Interviewer: A phenylalanine in a loop near the N terminus lies far in sequence from the rest of this site, which is mostly strands. The target is a DUF2187 domain-containing protein from an unclassified Enterococcus, possibly just one domain of it: MANTYGFKAPQPSQSGGAFSIGQSIQFSFRGETHQGLIENMLENTAVIRIVESPSKAMINFKTVVRYTELDS

The starting design is an 85-residue helical minibinder: SNSEEEERAYAQRMIGEQIGEMPISEVAALGAIIFPDAVDPAKVLRLSPRKRRAFRRAVARAFASFGDEEVERENRRLIREILDD

Structure prediction before any mutation:
Amino acid sequence: MANTYGFKAPQPSQSGGAFSIGQSIQFSFRGETHQGLIENMLENTAVIRIVESPSKAMINFKTVVRYTELDS
Amino acid sequence: SNSEEEERAYAQRMIGEQIGEMPISEVAALGAIIFPDAVDPAKVLRLSPRKRRAFRRAVARAFASFGDEEVERENRRLIREILDD
């Protein structure tokens, strides 16, 4: 039975249970470590605002990172 | 990087790789976060494969724009066109 009413944004999975919006986290990209704040949480992926980076131009940029690739 | 262009390209590559690995349902949710008045995630799930790729690219460009209003407006328009069909 198909019911298309009421689509909702995905809830974070169990892998996201260790994280919350506003939390400071670290992740690696191409061998460099960046630090960011979680702004949104999808099912398996966090939306991150970068607050520290080896590249100053990256600061305040946003990215998406899977929860399994975050470190706190 | 030593130049602003190289650093922006690095950021765009990071974002594109991450969004390229996301399932379409999460890309739809991301699109709805960026453009809540333009994106109905259920419509995204019904798109053809060609239109799903176009939607993913538009979301990635809008997300990588980092608040550039012209880029966001352009990709919002493209997204509305993609979803109207």
């Amino acid at each position: 039975m198909a019911n298309t009413y009421g689509f909702k944004a995905p809830q974070p999975s169990q892998s996201g249970g260790a994280f919350s919006i506003g939390q400071s986290i670290q992740f690696s990209f191409r061998g460099e470590t960046h630090q960011g704040l979680i702004e949104n949480m999808l099912e398996n992926t966090a939306v991150i605002r970068i607050v520290e980076s080896p590249s100053k131009a990256m600061i305040n940029f946003k990215t998406v990172v899977r929860y399994t690739e975050l470190d706190s | 990087s030593n130049s602003e262009e190289e650093e922006r390209a690095y950021a765009q590559r990071m974002i594109g790789e991450q969004i390229g690995e996301m399932p379409i349902s999460e890309v739809a949710a991301l699109g709805a976060i960026i453009f809540p008045d333009a994106v109905d995630p259920a419509k995204v799930l019904r798109l053809s494969p060609r239109k799903r790729r176009a939607f993913r690219r538009a979301v990635a460009r809008a997300f990588a724009s980092f608040g550039d209003e012209e880029v966001e407006r352009e990709n919002r328009r493209l997204i509305r066109e993609i979803l109207d069909d």

How should we read what follows?

Designer: Every structure and outcome comes from a computational model and remains unverified by experiment. Each step is compared with the reference, meaning the best design so far.

Interviewer: Start with p.Tyr10Glu and p.Met14Arg in the binder's first helix. Does the variant hold onto the target as well as before?

Designer: Yes, and it is predicted to hold even better, so it becomes the reference. Like the tyrosine, Glu10 lies against the target's Phe29 and Arg30, but its negative charge adds a salt bridge to Arg30. Arg14 keeps the methionine's contact with Phe29. The charge pairing plausibly helps, though neither replacement is tested alone.

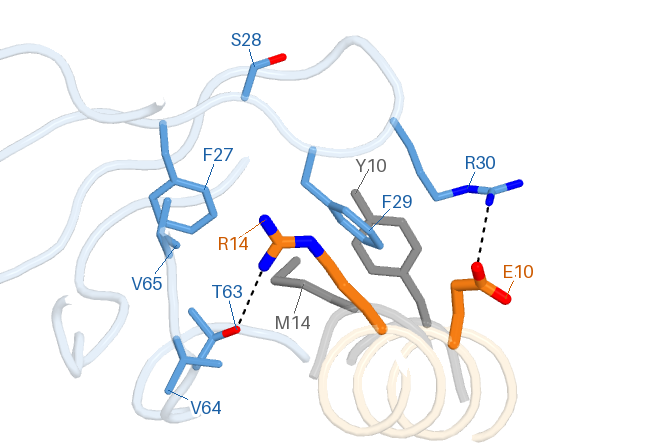
p.Tyr10Glu and p.Met14Arg near the target's Phe29 and Arg30, with old side chains gray, new ones orange and target residues blue. Only one of the repeated predictions is pictured each time, with dashes for its possible hydrogen bonds; the text follows the consensus of the predictions, so the two can differ.

Interviewer: What do p.Glu7Gln in the first helix and p.Ala29Ile in the second do to affinity?

Designer: They lower the predicted affinity. Gln7 preserves the hydrogen bond to the target's Ser55. Ala29 rests on the target's Pro10, and isoleucine also reaches Phe7 and Leu42. The added bulk may fit poorly, or the lost charge may matter.

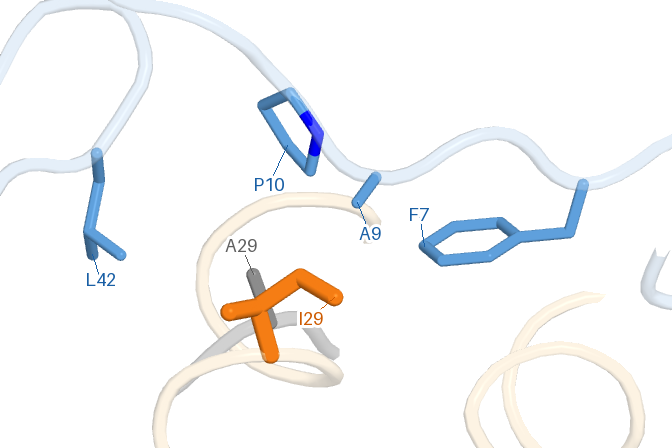
p.Ala29Ile beside the target's Phe7, Pro10 and Leu42.

Interviewer: What do the loop replacements p.Asp40Phe and p.Phe66Tyr do to the strength of the complex?

Designer: They weaken it in the model. Asp40 has no lasting contact, and phenylalanine there only grazes the target's Thr4, probably leaving a greasy ring exposed. Tyr66 trades the target's Phe61 for Asn60 and Lys62, perhaps because its hydroxyl prefers polar company.

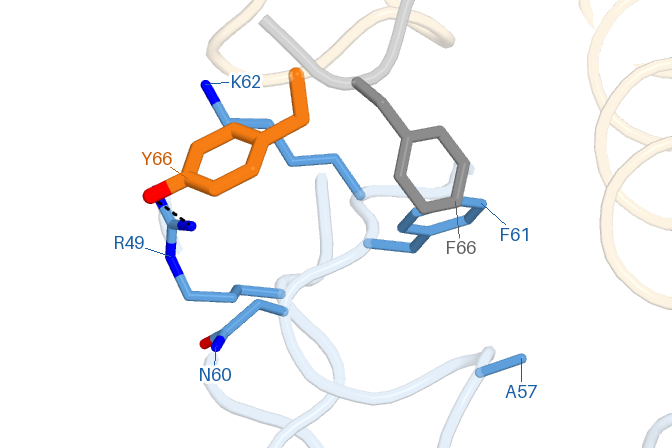
p.Phe66Tyr with the target's Asn60, Phe61 and Lys62.

Interviewer: With p.Leu45Gly in the third helix and p.Phe66Val, does the binder hold on as well?

Designer: No, it is expected to hold less well. Val66 still meets the target's Phe61, but glycine gives up Leu45's contact with the target's Phe7. Glycine also tends to loosen helices, which could contribute.

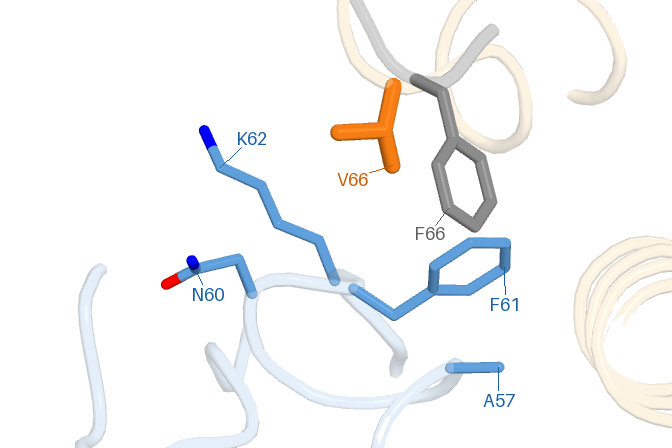
p.Phe66Val near the target's Phe61 and Lys62.

Interviewer: How does affinity respond to p.Glu10Met with p.Ile33Ala, in the second helix?

Designer: The computed affinity falls sharply. Met10 still touches the target's Arg30, but loses the salt bridge and the contact with Phe29. Ala33 hardly reaches the target's Asn40, where isoleucine sits snugly. Both helices lose contact, so either replacement could be responsible.

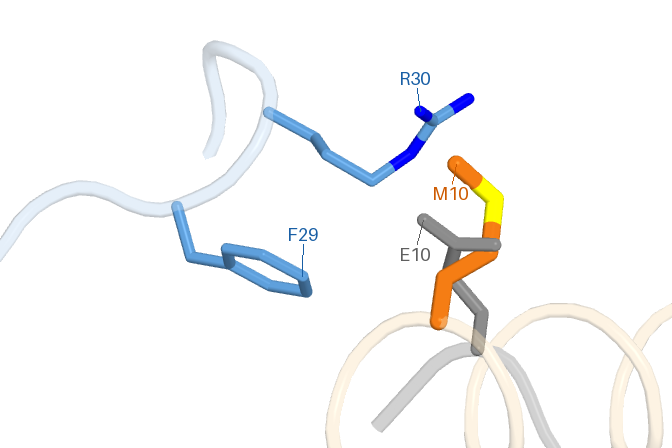
p.Glu10Met facing the target's Phe29 and Arg30.

Interviewer: What happens to the complex with p.Glu4Asp, early in the first helix, and p.Phe66Leu?

Designer: Nothing notable happens to its predicted strength, and the reference stays. Asp4 keeps the contact with the target's Ala57, while Leu66 covers Phe61 and adds Lys62, so an aromatic ring seems optional there. The binder's Glu10 loses its salt bridge too, a warning against crediting that bond too much.

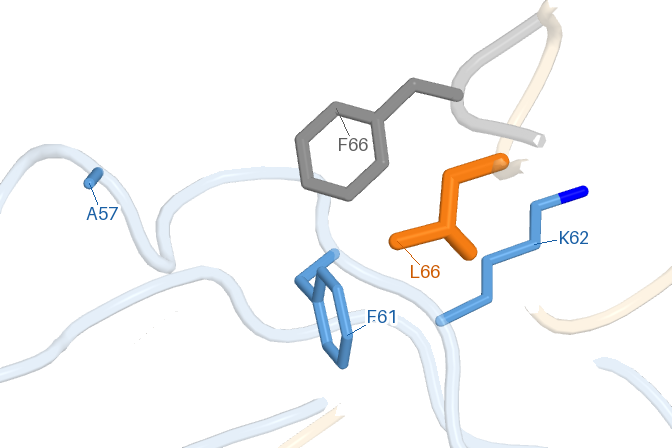
p.Phe66Leu alongside the target's Phe61 and Lys62.

Interviewer: Is the hold as good with p.Glu4Arg and p.Asp40Lys?

Designer: No, the model has it holding less well. Arg4 only brushes the target's Ala57, and Lys40, like the aspartate, makes no stable contact. Those small changes explain little. Both replacements turn negative charge positive, which may suit a site bearing arginines and a lysine poorly.

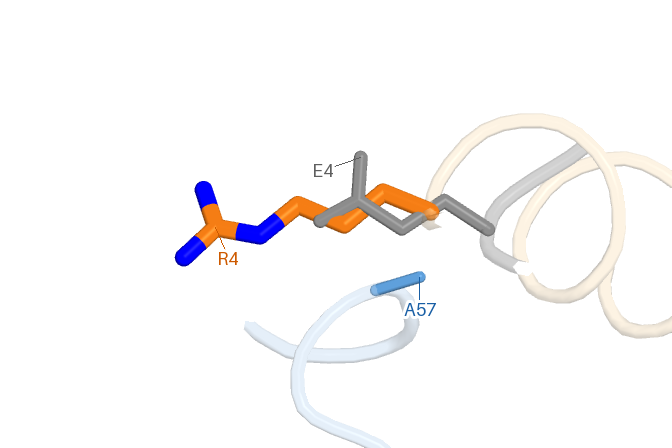
p.Glu4Arg next to the target's Ala57.

Interviewer: Where does affinity go with p.Arg8Val in the first helix and p.Phe63Glu in the fourth?

Designer: It is predicted to drop a long way. Position 8 skims the target's Ala57 either way. The binder's Phe63 spreads across the target's Val47, Lys62, Thr63 and Val64, whereas glutamate retains only Lys62. A charge beside that largely nonpolar patch is probably costly.

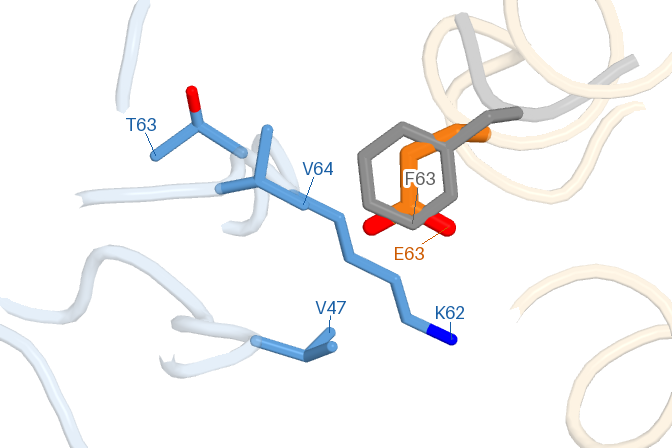
p.Phe63Glu by the target's Val47, Lys62, Thr63 and Val64.

Interviewer: What do p.Asn2Leu, in the N-terminal loop, and p.Ile15Thr, in the first helix, do to the complex?

Designer: They strengthen it in the prediction, and both carry into the new reference. Leu2 just reaches the target's Arg30, where asparagine has no steady contact. Ile15 lies on the target's Phe61 and Thr63; threonine gives up Phe61 but hydrogen-bonds to Thr63. Supplying a partner for that hydroxyl is a plausible benefit, although Leu2 may contribute.

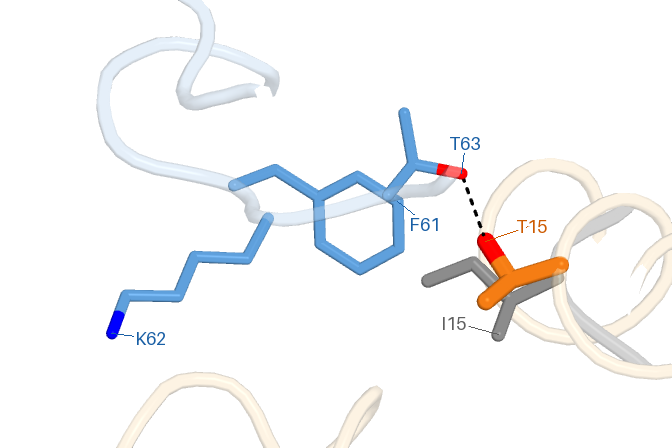
p.Ile15Thr with the target's Phe61, Lys62 and Thr63.

Interviewer: Does the binder keep its hold with p.Glu4Asp and, in the third helix, p.Lys43Arg?

Designer: Yes, it is modelled to hold just as well, and the reference stands. Asp4 again rests on the target's Ala57, and neither residue at binder position 43 engages the target. Both replacements conserve charge.

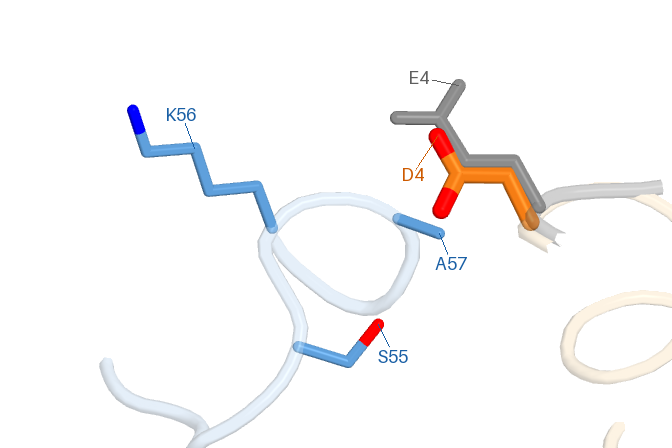
p.Glu4Asp near the target's Ser55, Lys56 and Ala57.

Interviewer: What do p.Glu7Leu and p.Phe63Ala do to affinity?

Designer: Nothing meaningful; predicted affinity holds steady, so neither is kept. Leu7 exchanges the hydrogen bond to the target's Ser55 for nonpolar contact with Met58. Ala63 abandons the phenylalanine's patch and barely reaches the target's Lys62. Meanwhile, the binder's Leu2 settles on the target's Arg30, and its Arg8 bonds to the backbone of Ala57. Gains may offset losses, or a small neutral residue may simply be easier to accommodate than glutamate.

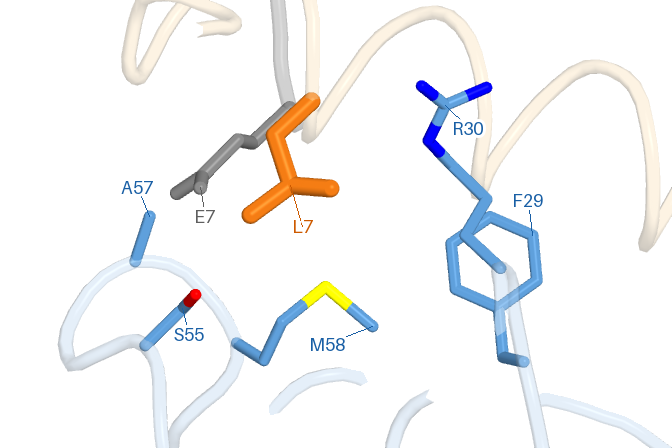
p.Glu7Leu among the target's Ser55, Ala57 and Met58.

Interviewer: How strong is the complex with p.Ala11Gln and p.Arg14Tyr, both in the first helix?

Designer: Much weaker, by the model's estimate. In the current reference, Arg14 lies on the target's Phe29 and hydrogen-bonds to Thr63 and the backbone of Val64. Tyrosine touches Phe29 and Thr63 but makes neither bond. Gln11 keeps alanine's contacts with the target's Met58 and Phe61, though a larger polar group may crowd them. The binder's Gln12 also leaves Phe61.

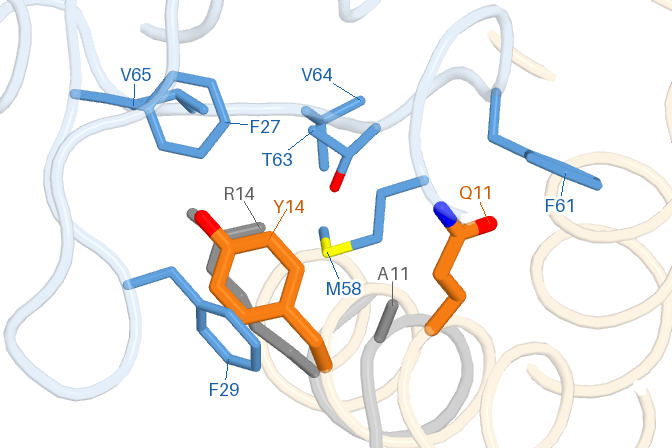
p.Arg14Tyr and p.Ala11Gln with the target's Phe29, Met58, Phe61, Thr63 and Val64.

Interviewer: Does a variant with p.Glu7Arg and p.Thr15Ala hold on as well?

Designer: No, its predicted hold is weaker. Arg7 leaves the target's Ser55 and forms a salt bridge with Glu32. Ala15 touches the target's Phe61 but cannot hydrogen-bond to Thr63. Since leucine at position 7 also drops the Ser55 bond in a variant that fares no worse, I suspect the missing threonine.

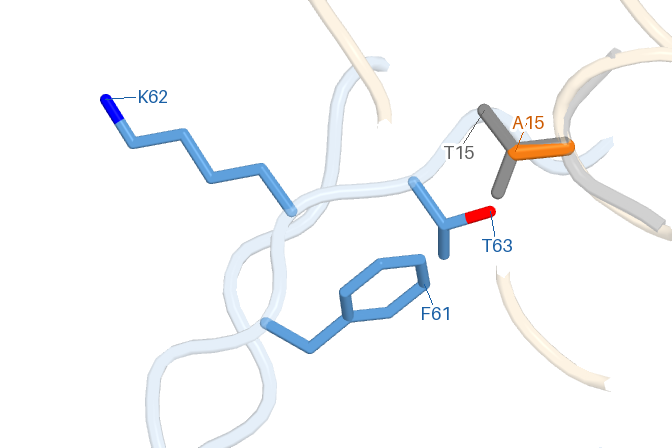
p.Thr15Ala beside the target's Phe61 and Thr63.

Interviewer: And what does p.Thr15Ala do to affinity when paired with p.Arg14Leu?

Designer: The pair greatly lowers the expected affinity. Leu14 keeps the target's Phe29, but Ala15 only skims Lys62, Thr63 and Val64, and the hydrogen bonds from both positions vanish. Together with the tyrosine variant, this suggests that covering Phe29 is not enough without polar bonds to the strand.

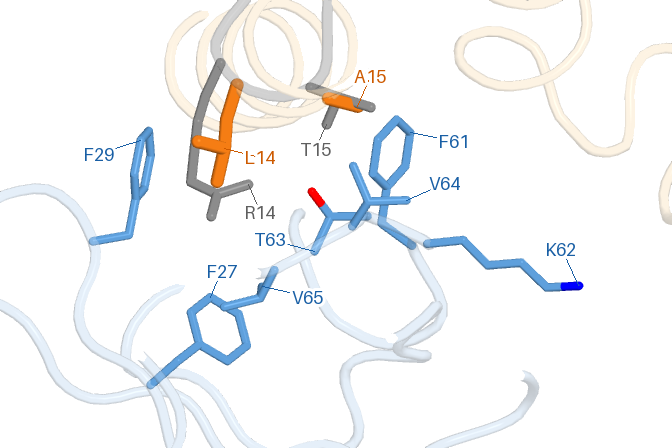
p.Arg14Leu and p.Thr15Ala facing the target's Phe29, Thr63 and Val64.

Interviewer: What do p.Gln12Arg and p.Gln18Thr, also in the first helix, do to the complex?

Designer: Its computed strength barely moves, and the reference stays. Arg12 has a lighter touch on the target's Phe61 than glutamine does, while Thr18 preserves the contact with Val64. The binder's Met22 picks up the target's Thr45. These positions appear to have some latitude.

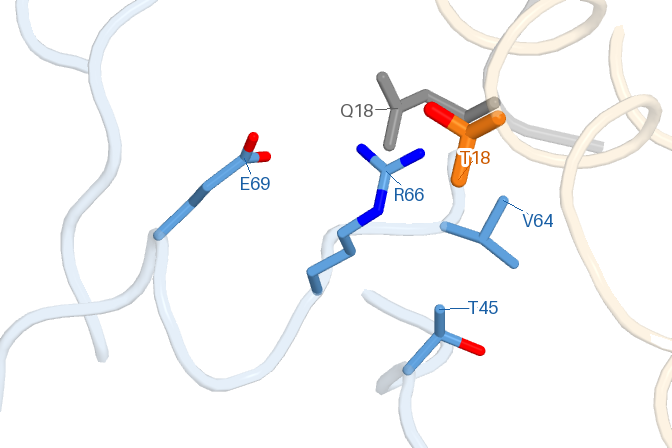
p.Gln18Thr near the target's Thr45, Val64 and Arg66.

Interviewer: With p.Glu4Ala and p.Leu45Phe, is the target held as well?

Designer: Yes, about as well in the model, so the reference is unchanged. Ala4 scarcely meets the target's Ala57, and Phe45 loses leucine's contact with the target's Phe7. That contact therefore looks dispensable, and the earlier glycine variant may suffer more from helix flexibility or from its Val66.

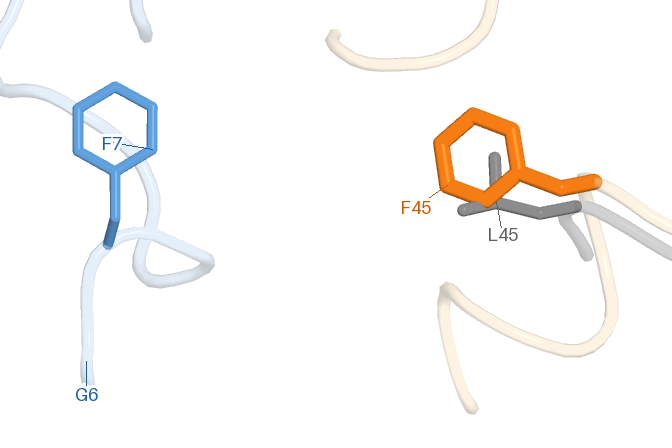
p.Leu45Phe with the target's Gly6 and Phe7.

Interviewer: How does affinity fare with p.Leu2Glu and, in the third helix, p.Pro41Val?

Designer: Predicted affinity goes down. Glu2 loses leucine's faint contact with the target's Arg30, and no salt bridge replaces it. Val41 loses proline's contact with the target's Phe7, and the binder's Leu45 lets go of that ring too. Proline's rigidity may help position this helix.

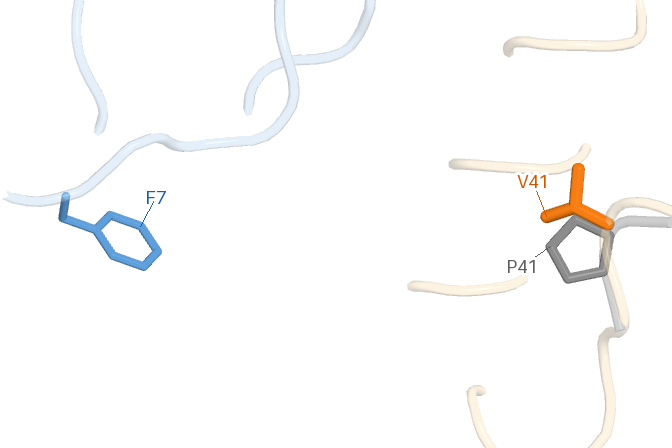
p.Pro41Val near the target's Phe7.

Interviewer: What do p.Ala29Gly and p.Pro41Leu do to the strength of the complex?

Designer: They are predicted to weaken it. Gly29 loses alanine's contact with the target's Pro10 and only grazes Leu42. With leucine replacing proline, binder positions 41 and 45 again both leave the target's Phe7. The binder seems to lose its purchase on that N-terminal loop.

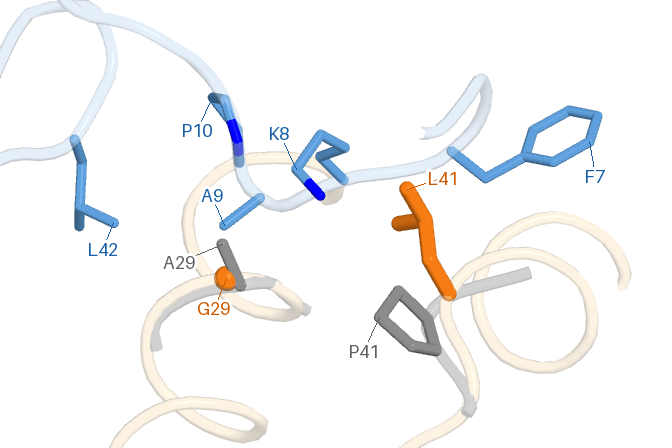
p.Ala29Gly and p.Pro41Leu by the target's Phe7, Pro10 and Leu42.

Interviewer: Does the binder hold on as well with p.Gln12Ala and, in the second helix, p.Glu26Lys?

Designer: No, it is predicted to hold far less well, and it sits in a different pose. Glu26 lies against the target's Leu42 and Glu43, hydrogen-bonding to Thr45 and the backbone of Asn44. Lysine might seem a better neighbor for Glu43, but it cannot accept those bonds, and it ends up at the target's Ala57. Ala12 loses the target's Phe61 too, though I suspect the charge reversal more.

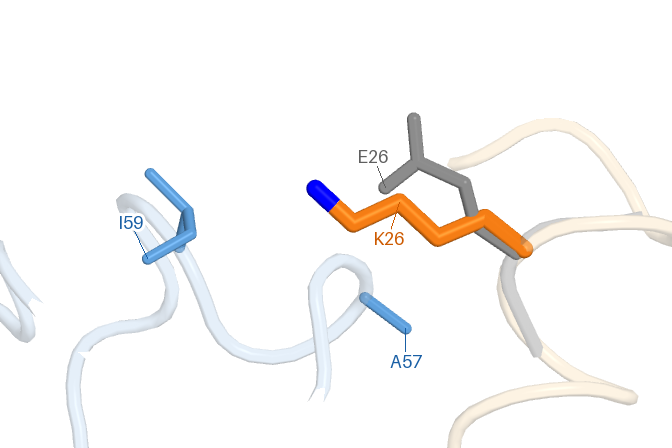
p.Glu26Lys with the target's Ala57 and Ile59, the old binder overlaid on the new pose.

Interviewer: Which design comes out best overall?

Designer: The reference carrying p.Asn2Leu, p.Tyr10Glu, p.Met14Arg and p.Ile15Thr. It is predicted to bind far better than the start, and the model is confident in its interface. Its sequence is: SLSEEEERAEAQRRTGEQIGEMPISEVAALGAIIFPDAVDPAKVLRLSPRKRRAFRRAVARAFASFGDEEVERENRRLIREILDD

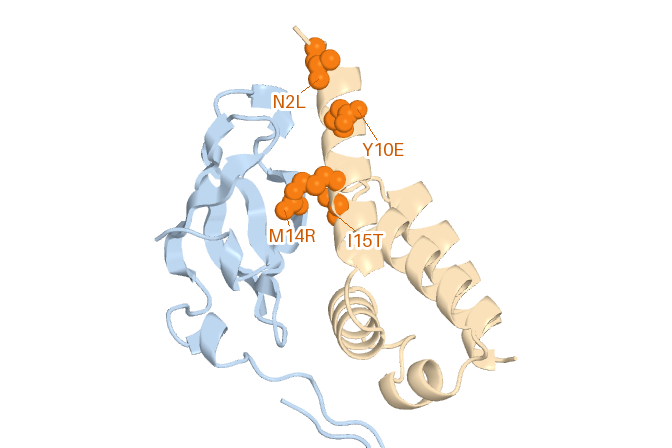
The final complex, with the target pale blue, the binder pale orange and side chains that differ from the start as orange spheres.

Interviewer: So what does this target want from a binder?

Designer: The replacements come in pairs, so individual assignments are inferences. The predictions favor hydrogen bonds to the target's strand at Thr63 and Val64, supplied by the binder's Arg14 and Thr15. They also favor an acceptor, the binder's Glu26, at the target's Asn44 and Thr45. Glutamate at binder position 10 suits the target's Arg30, although the best design shows contact there without a steady salt bridge. Its Glu21 does form one with the target's Arg66, but that position is untested.

Around these, the predictions favor nonpolar side chains of the right size. The binder's Ala11 fits against the target's Met58 and Phe61, its Ala29 against Pro10, its Ile33 against Asn40 and its Pro41 against Phe7. Phenylalanine or leucine serves at binder position 66. Phe63 covers the target's Val47 and Val64, though alanine is tolerated there alongside Leu7. Binder positions 4, 12, 18 and 43 allow some variation.

The predictions argue against removing the hydrogen-bonding groups at binder positions 14 and 15, putting positive charge at 26 or negative charge at 63, replacing Pro41, and introducing glycine into the contacting helices.